Mutating an antibody Fv against a Panacea domain protein

The target was an antitoxin SocA-like Panacea domain-containing protein from Lachnospiraceae: MIYSALNIAKYVVTFCFKRGNPISNLQLQKILYYIQGYSLALRDEEAFDEEIVAWQYGPVIKAVYDFFSIYAAMPIENSFRIEIEDQEFEKMIRVIALDKMNIPVWKLVEQTHNEAPWKYTTELFGMGSVIPKEYIRRYFKEKCI

The starting binder was an antibody Fv with heavy and light variable domains: VH: EVQLVESGGGLIQPGGSLRLSCAASGFTVSDYLMSWVRQAPGKGLEWVSVIQPYDITNYADSVKGRFTISRDNSKNTLYLQMSSLRAEDTAVYYCARVFRFNMDYWGQGTMVTVSS VL: DIQMTQSPFTLSASVGDRVTITCRASQSIGNNLNWYQQKPGKAPKLLIYAATSLRSGVPSRFSGSESGTDFTLTISSLQPEDFATYYCQQQSINTATFGQGTKVEIK

The site comprised two helical stretches of the target, around Y120 to F125 and E134 to E142, and the loop between them. In CDR-H2, heavy P53, Y54 and I56 covered a patch that included target Y120 and Y135, and heavy Q52 hydrogen-bonded to the latter. Heavy L33, R100 and F101 and light I93 gathered around target F125, with heavy R100 also bonding to the nearby target backbone.

Binder residues are marked heavy or light and are numbered sequentially along each chain. The structures and the effect of every mutation came from computer modelling, not measurement.

1. Heavy Y54F was predicted to boost binding over the starting design. The phenylalanine kept the tyrosine's contacts with target Y120, Y135, R138, Y139 and E142, including the backbone hydrogen bond to R138, and also reached target A116. Heavy I56 gained a contact with target R138. The hydroxyl had no evident partner, so a purely nonpolar ring probably suited this aromatic pocket better. The mutation was carried forward.

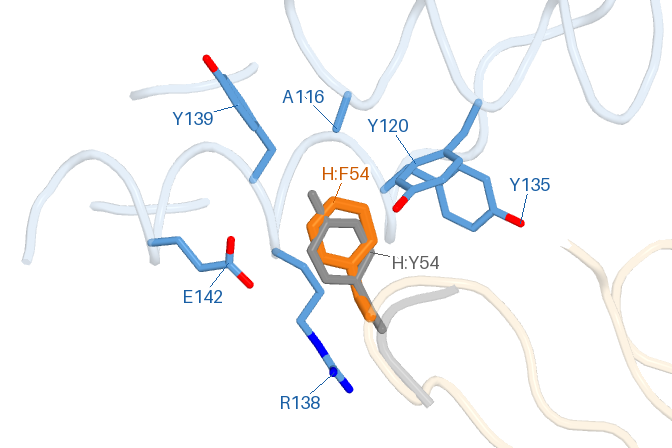
Heavy Y54F is shown with the old side chain in gray, the new one in orange, and target A116, Y120, Y135, R138, Y139 and E142 in blue. Each close-up shows one of several predicted models, with close polar atoms joined by dashes; only those that persist from model to model count as bonds in the text.

2. With heavy P53T/F99Y, computed binding went down sharply from the best design so far. Heavy P53 had rested against target Y120, L124 and Y135, whereas heavy F99 only grazed target E123 and L124. The mutant could not be placed reliably. Losing proline's compact, rigid ring may have unsettled CDR-H2, but the two effects could not be separated.

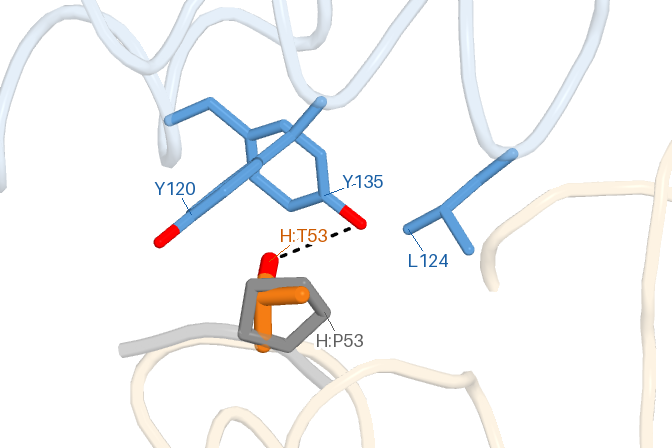
Heavy P53T is shown beside target Y120, L124 and Y135.

3. The predicted effect of heavy P53E was strongly negative. No dependable model of the complex emerged, so only the old contacts offered an explanation. Glutamate would bring a charge among target Y120, L124 and Y135, where shedding its water would be costly, and would remove proline's restraint on the backbone.

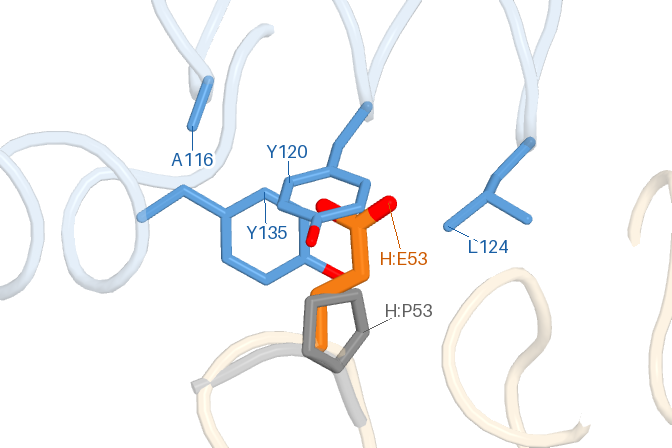
Heavy P53E is laid onto the earlier design's pose, near target A116, Y120, L124 and Y135.

4. Heavy F54N was predicted to diminish binding greatly. The phenylalanine had filled the space lined by target Y120, Y135 and Y139, and the mutant's position on the target was uncertain. A small, polar amide presumably could not replace the ring's broad nonpolar surface.

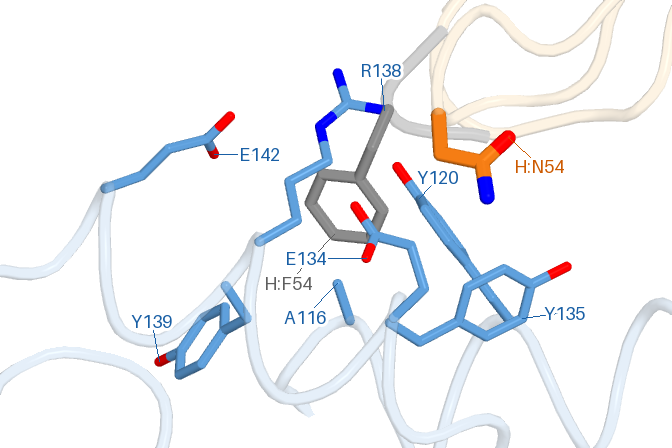
Heavy F54N is shown among target A116, Y120, E134, Y135, R138, Y139 and E142.

5. Heavy P53D sent computed binding far down, with no trustworthy bound arrangement. Aspartate is shorter than glutamate, yet it too was a poor substitute beside target L124 and the neighbouring tyrosines. This suggested that the trouble lay in charge or the loss of proline, beyond side-chain length alone.

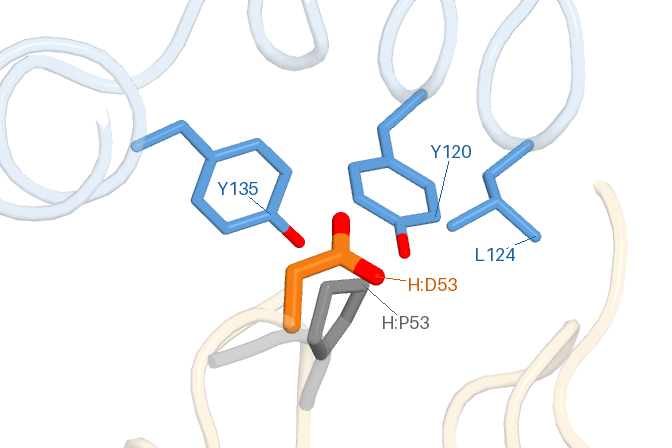
Heavy P53D is superimposed on the earlier design's pose, with target Y120, L124 and Y135.

6. For heavy I56A/F101H, the predicted effect was large and negative. Heavy I56 had lain against target E134, Y135 and R138, and heavy F101 against target F125. The new contacts could not be established. Alanine offers less surface and histidine is more polar, so packing may have suffered at either patch or both.

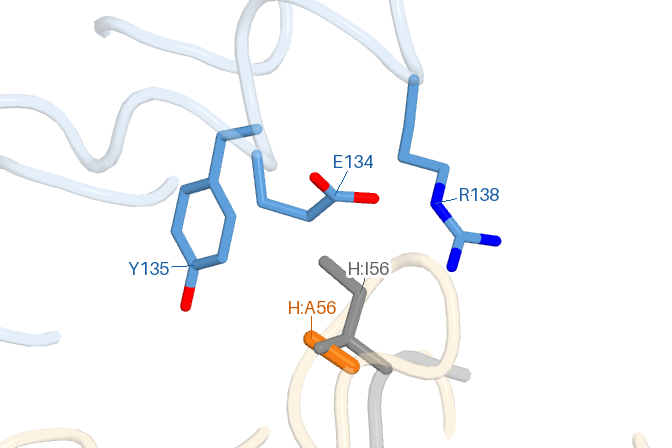
Heavy I56A is shown next to target E134, Y135 and R138.

7. Heavy F54L/R100Q was predicted to diminish binding severely. Leucine stayed in the pocket but no longer reached target Y120 or E142. Glutamine kept the main-chain bond with target L124, while losing arginine's bonds to the backbone of target T122 and E123 and its packing against F125 and G126. Heavy P53 also lost touch with target Y135. New hydrogen bonds from heavy D31 to target Y120 and from heavy D55 to target R138 evidently did not compensate.

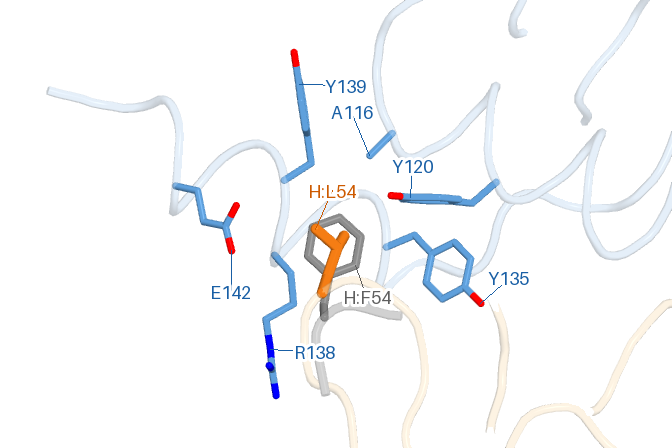
Heavy F54L is shown among target A116, Y120, Y135, R138, Y139 and E142.

8. With heavy Q52R, computed binding dropped steeply. The glutamine had both touched target Y135 and hydrogen-bonded to it, and the mutant had no well-defined placement. Arginine can also donate hydrogen bonds, but its length and positive charge probably fitted poorly where a neutral amide had sat.

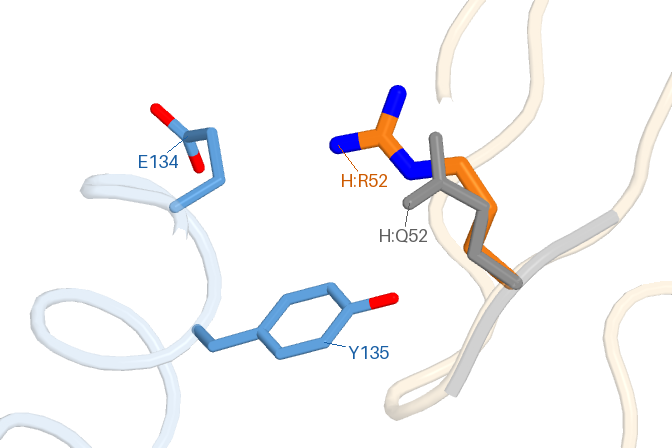
Heavy Q52R is laid onto the earlier design's pose, beside target E134 and Y135.

9. Heavy P53W/F99Y had a strongly negative predicted effect, and the geometry of the complex was left unresolved. Tryptophan may have been too bulky for proline's place against target Y120, L124 and Y135. However, heavy F99Y, near target E123 and L124, was never tested alone and could have contributed.

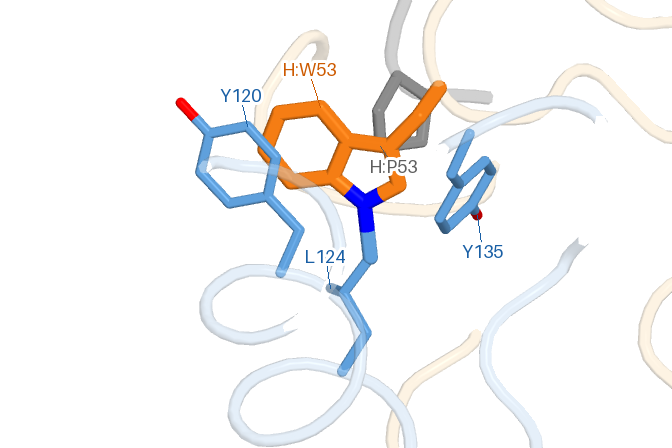
Heavy P53W is shown with target Y120, L124 and Y135.

10. With light I93Y, computed binding went up. The isoleucine in CDR-L3 had contacted only target F125. Tyrosine retained that contact, extended to V130 and P132 in the target loop, and hydrogen-bonded to the backbone of V130. Its ring apparently supplied reach and packing surface, while the loop offered a partner suited to a hydroxyl. This mutant, which also carried heavy Y54F, became the best design so far.

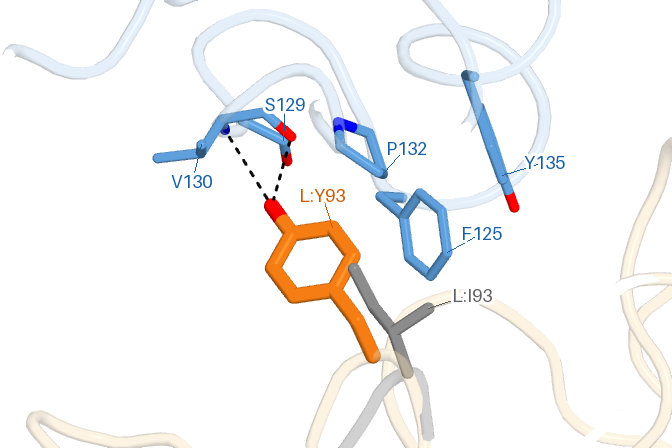
Light I93Y is shown near target F125, S129, V130, P132 and Y135.

11. The predicted effect of heavy M34L/light N32R was positive. Neither position made a consistent contact with the target before or after mutation, although heavy D31 gained a hydrogen bond to target Y120. An indirect adjustment of the binder's loops was possible, but the contacts did not reveal which mutation helped or how. Both were carried forward.

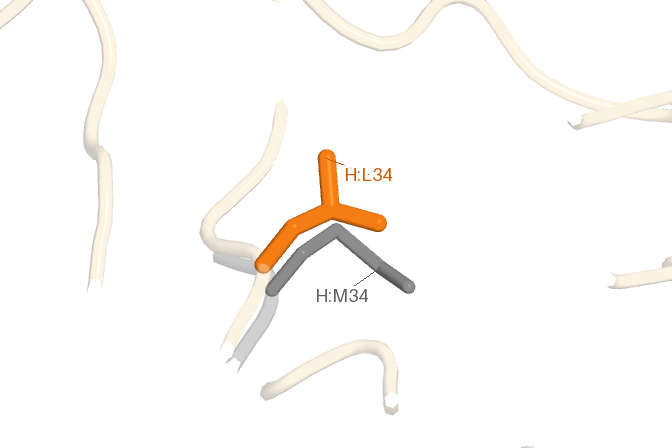
Heavy M34L is shown with no target residue close enough to be drawn.

12. Light Y93T was predicted to diminish binding relative to this updated design. Threonine still touched target F125 but gave up the contacts with V130 and P132, including the backbone hydrogen bond. Although it has a hydroxyl, it was probably too short, like the original isoleucine, to reach the target loop.

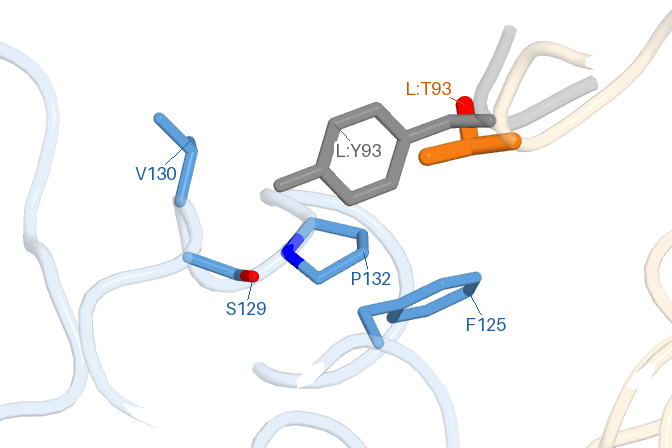
Light Y93T is shown beside target F125, S129, V130 and P132.

13. Heavy F99W/R100Q brought computed binding down. Tryptophan remained against target L124 and exchanged packing on target E123 for a hydrogen bond to its backbone. Glutamine held on to target E123, L124 and F125, but lost the bond to T122 and the packing against L124 and G126. The shorter side chain plausibly covered this helix end less well than arginine, though its effect was not isolated.

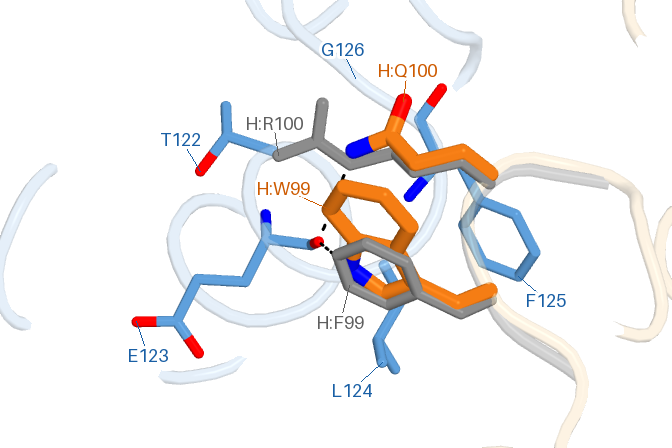
Heavy F99W/R100Q is shown along target T122, E123, L124, F125 and G126.

14. For heavy P53Y/R100Y, the predicted effect was strongly negative. Heavy Y53 hydrogen-bonded to target Y120 and touched Y135, but lacked proline's contact with target L124. Heavy Y100 preserved arginine's contacts except the bond to the backbone of target E123. In CDR-H1, heavy D31 lost its bond to target Y120 and heavy Y32 parted from target L124, suggesting that one or both new rings had displaced their neighbours.

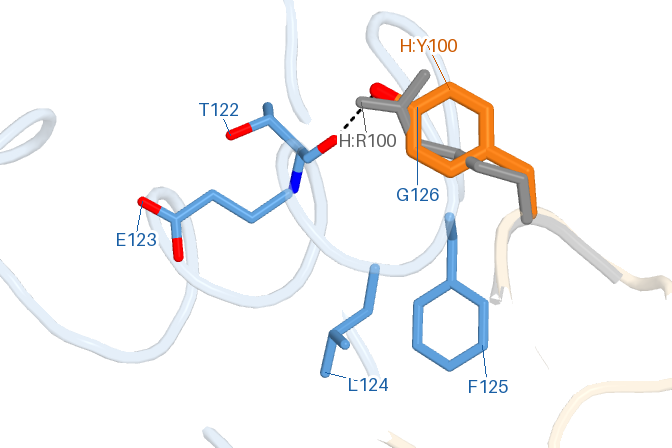
Heavy R100Y is shown along target T122, E123, L124, F125 and G126.

15. With heavy I56V/light Y93D, computed binding went down. Valine kept isoleucine's contacts with target E134, Y135 and R138, and heavy D55 gained a backbone hydrogen bond to target R138. Light D93 touched only target F125, leaving V130 and P132 behind. The resemblance to light Y93T made this the likelier cause, although a cost from the smaller valine could not be excluded.

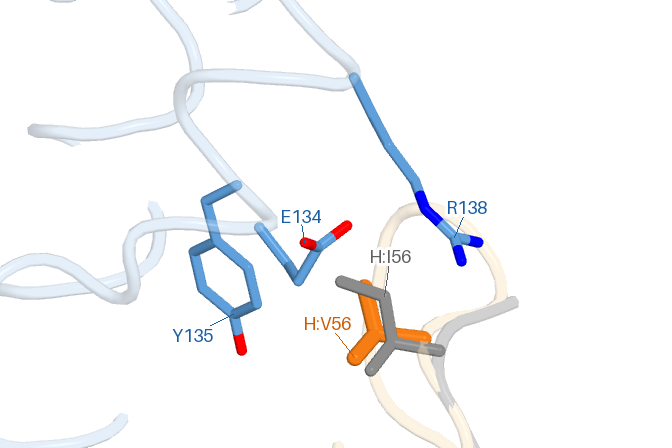
Heavy I56V is shown next to target E134, Y135 and R138.

16. Heavy F101L was predicted to diminish binding. Leucine still met target F125, but heavy L33 lost its contact with target L124. Nonpolar character alone seemed insufficient here: a flat aromatic ring probably matched the target's phenylalanine better and supported the surrounding packing.

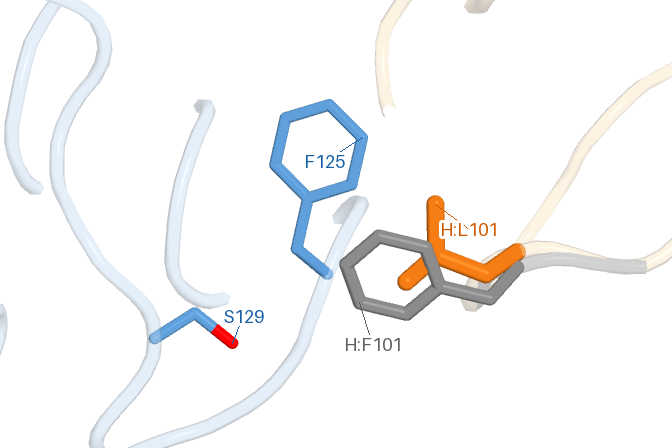
Heavy F101L is shown near target F125 and S129.

The best design overall was mutant 11, which combined heavy M34L/Y54F with light N32R/I93Y. Its computed binding was far above that of the starting design, and its interface was modelled with confidence.

Its sequence was: VH: EVQLVESGGGLIQPGGSLRLSCAASGFTVSDYLLSWVRQAPGKGLEWVSVIQPFDITNYADSVKGRFTISRDNSKNTLYLQMSSLRAEDTAVYYCARVFRFNMDYWGQGTMVTVSS VL: DIQMTQSPFTLSASVGDRVTITCRASQSIGNRLNWYQQKPGKAPKLLIYAATSLRSGVPSRFSGSESGTDFTLTISSLQPEDFATYYCQQQSYNTATFGQGTKVEIK

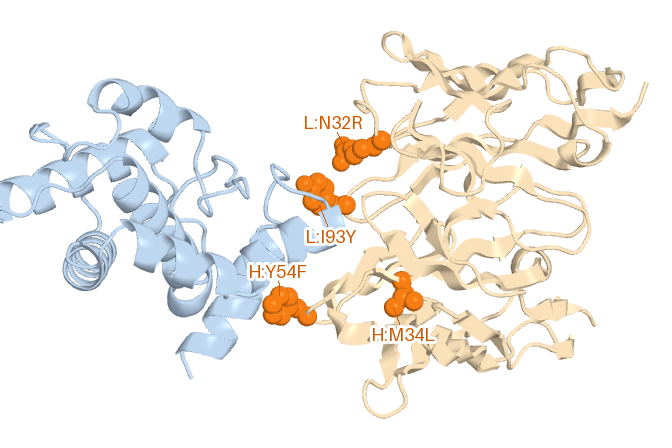
The whole final complex is shown with the target in pale blue, the binder in pale orange, and the side chains that differ from the start as orange spheres.

Against this target, the predictions favored a binder that fitted two neighbouring aromatic patches. Around target Y120, Y135 and Y139, they preferred phenylalanine at heavy 54, supported by a compact proline at heavy 53, a neutral, hydrogen-bonding glutamine at heavy 52 and a branched nonpolar residue such as isoleucine at heavy 56. Heavy D31 added a hydrogen bond to target Y120.

Around target L124 and F125, they favored an aromatic ring at heavy 101, packing from heavy Y32, L33 and F99, and a long hydrogen-bond donor, arginine, at heavy 100 to meet the backbone at the helix end. That arginine was only ever replaced in double mutants, so its case was less direct. Tyrosine at light 93 extended the interface to target V130 and P132. Heavy L34 and light R32 were favored as a pair, for reasons that remained unclear.

The changes to avoid, by these predictions, were acidic residues at heavy 53, where every mutant lacking proline fared much worse, arginine at heavy 52, a small polar residue at heavy 54, leucine at heavy 101 and short side chains at light 93. The choice between similar rings appeared to follow the local chemistry: tyrosine was favored where the target offered a hydrogen-bond partner, and phenylalanine where the hydroxyl had none.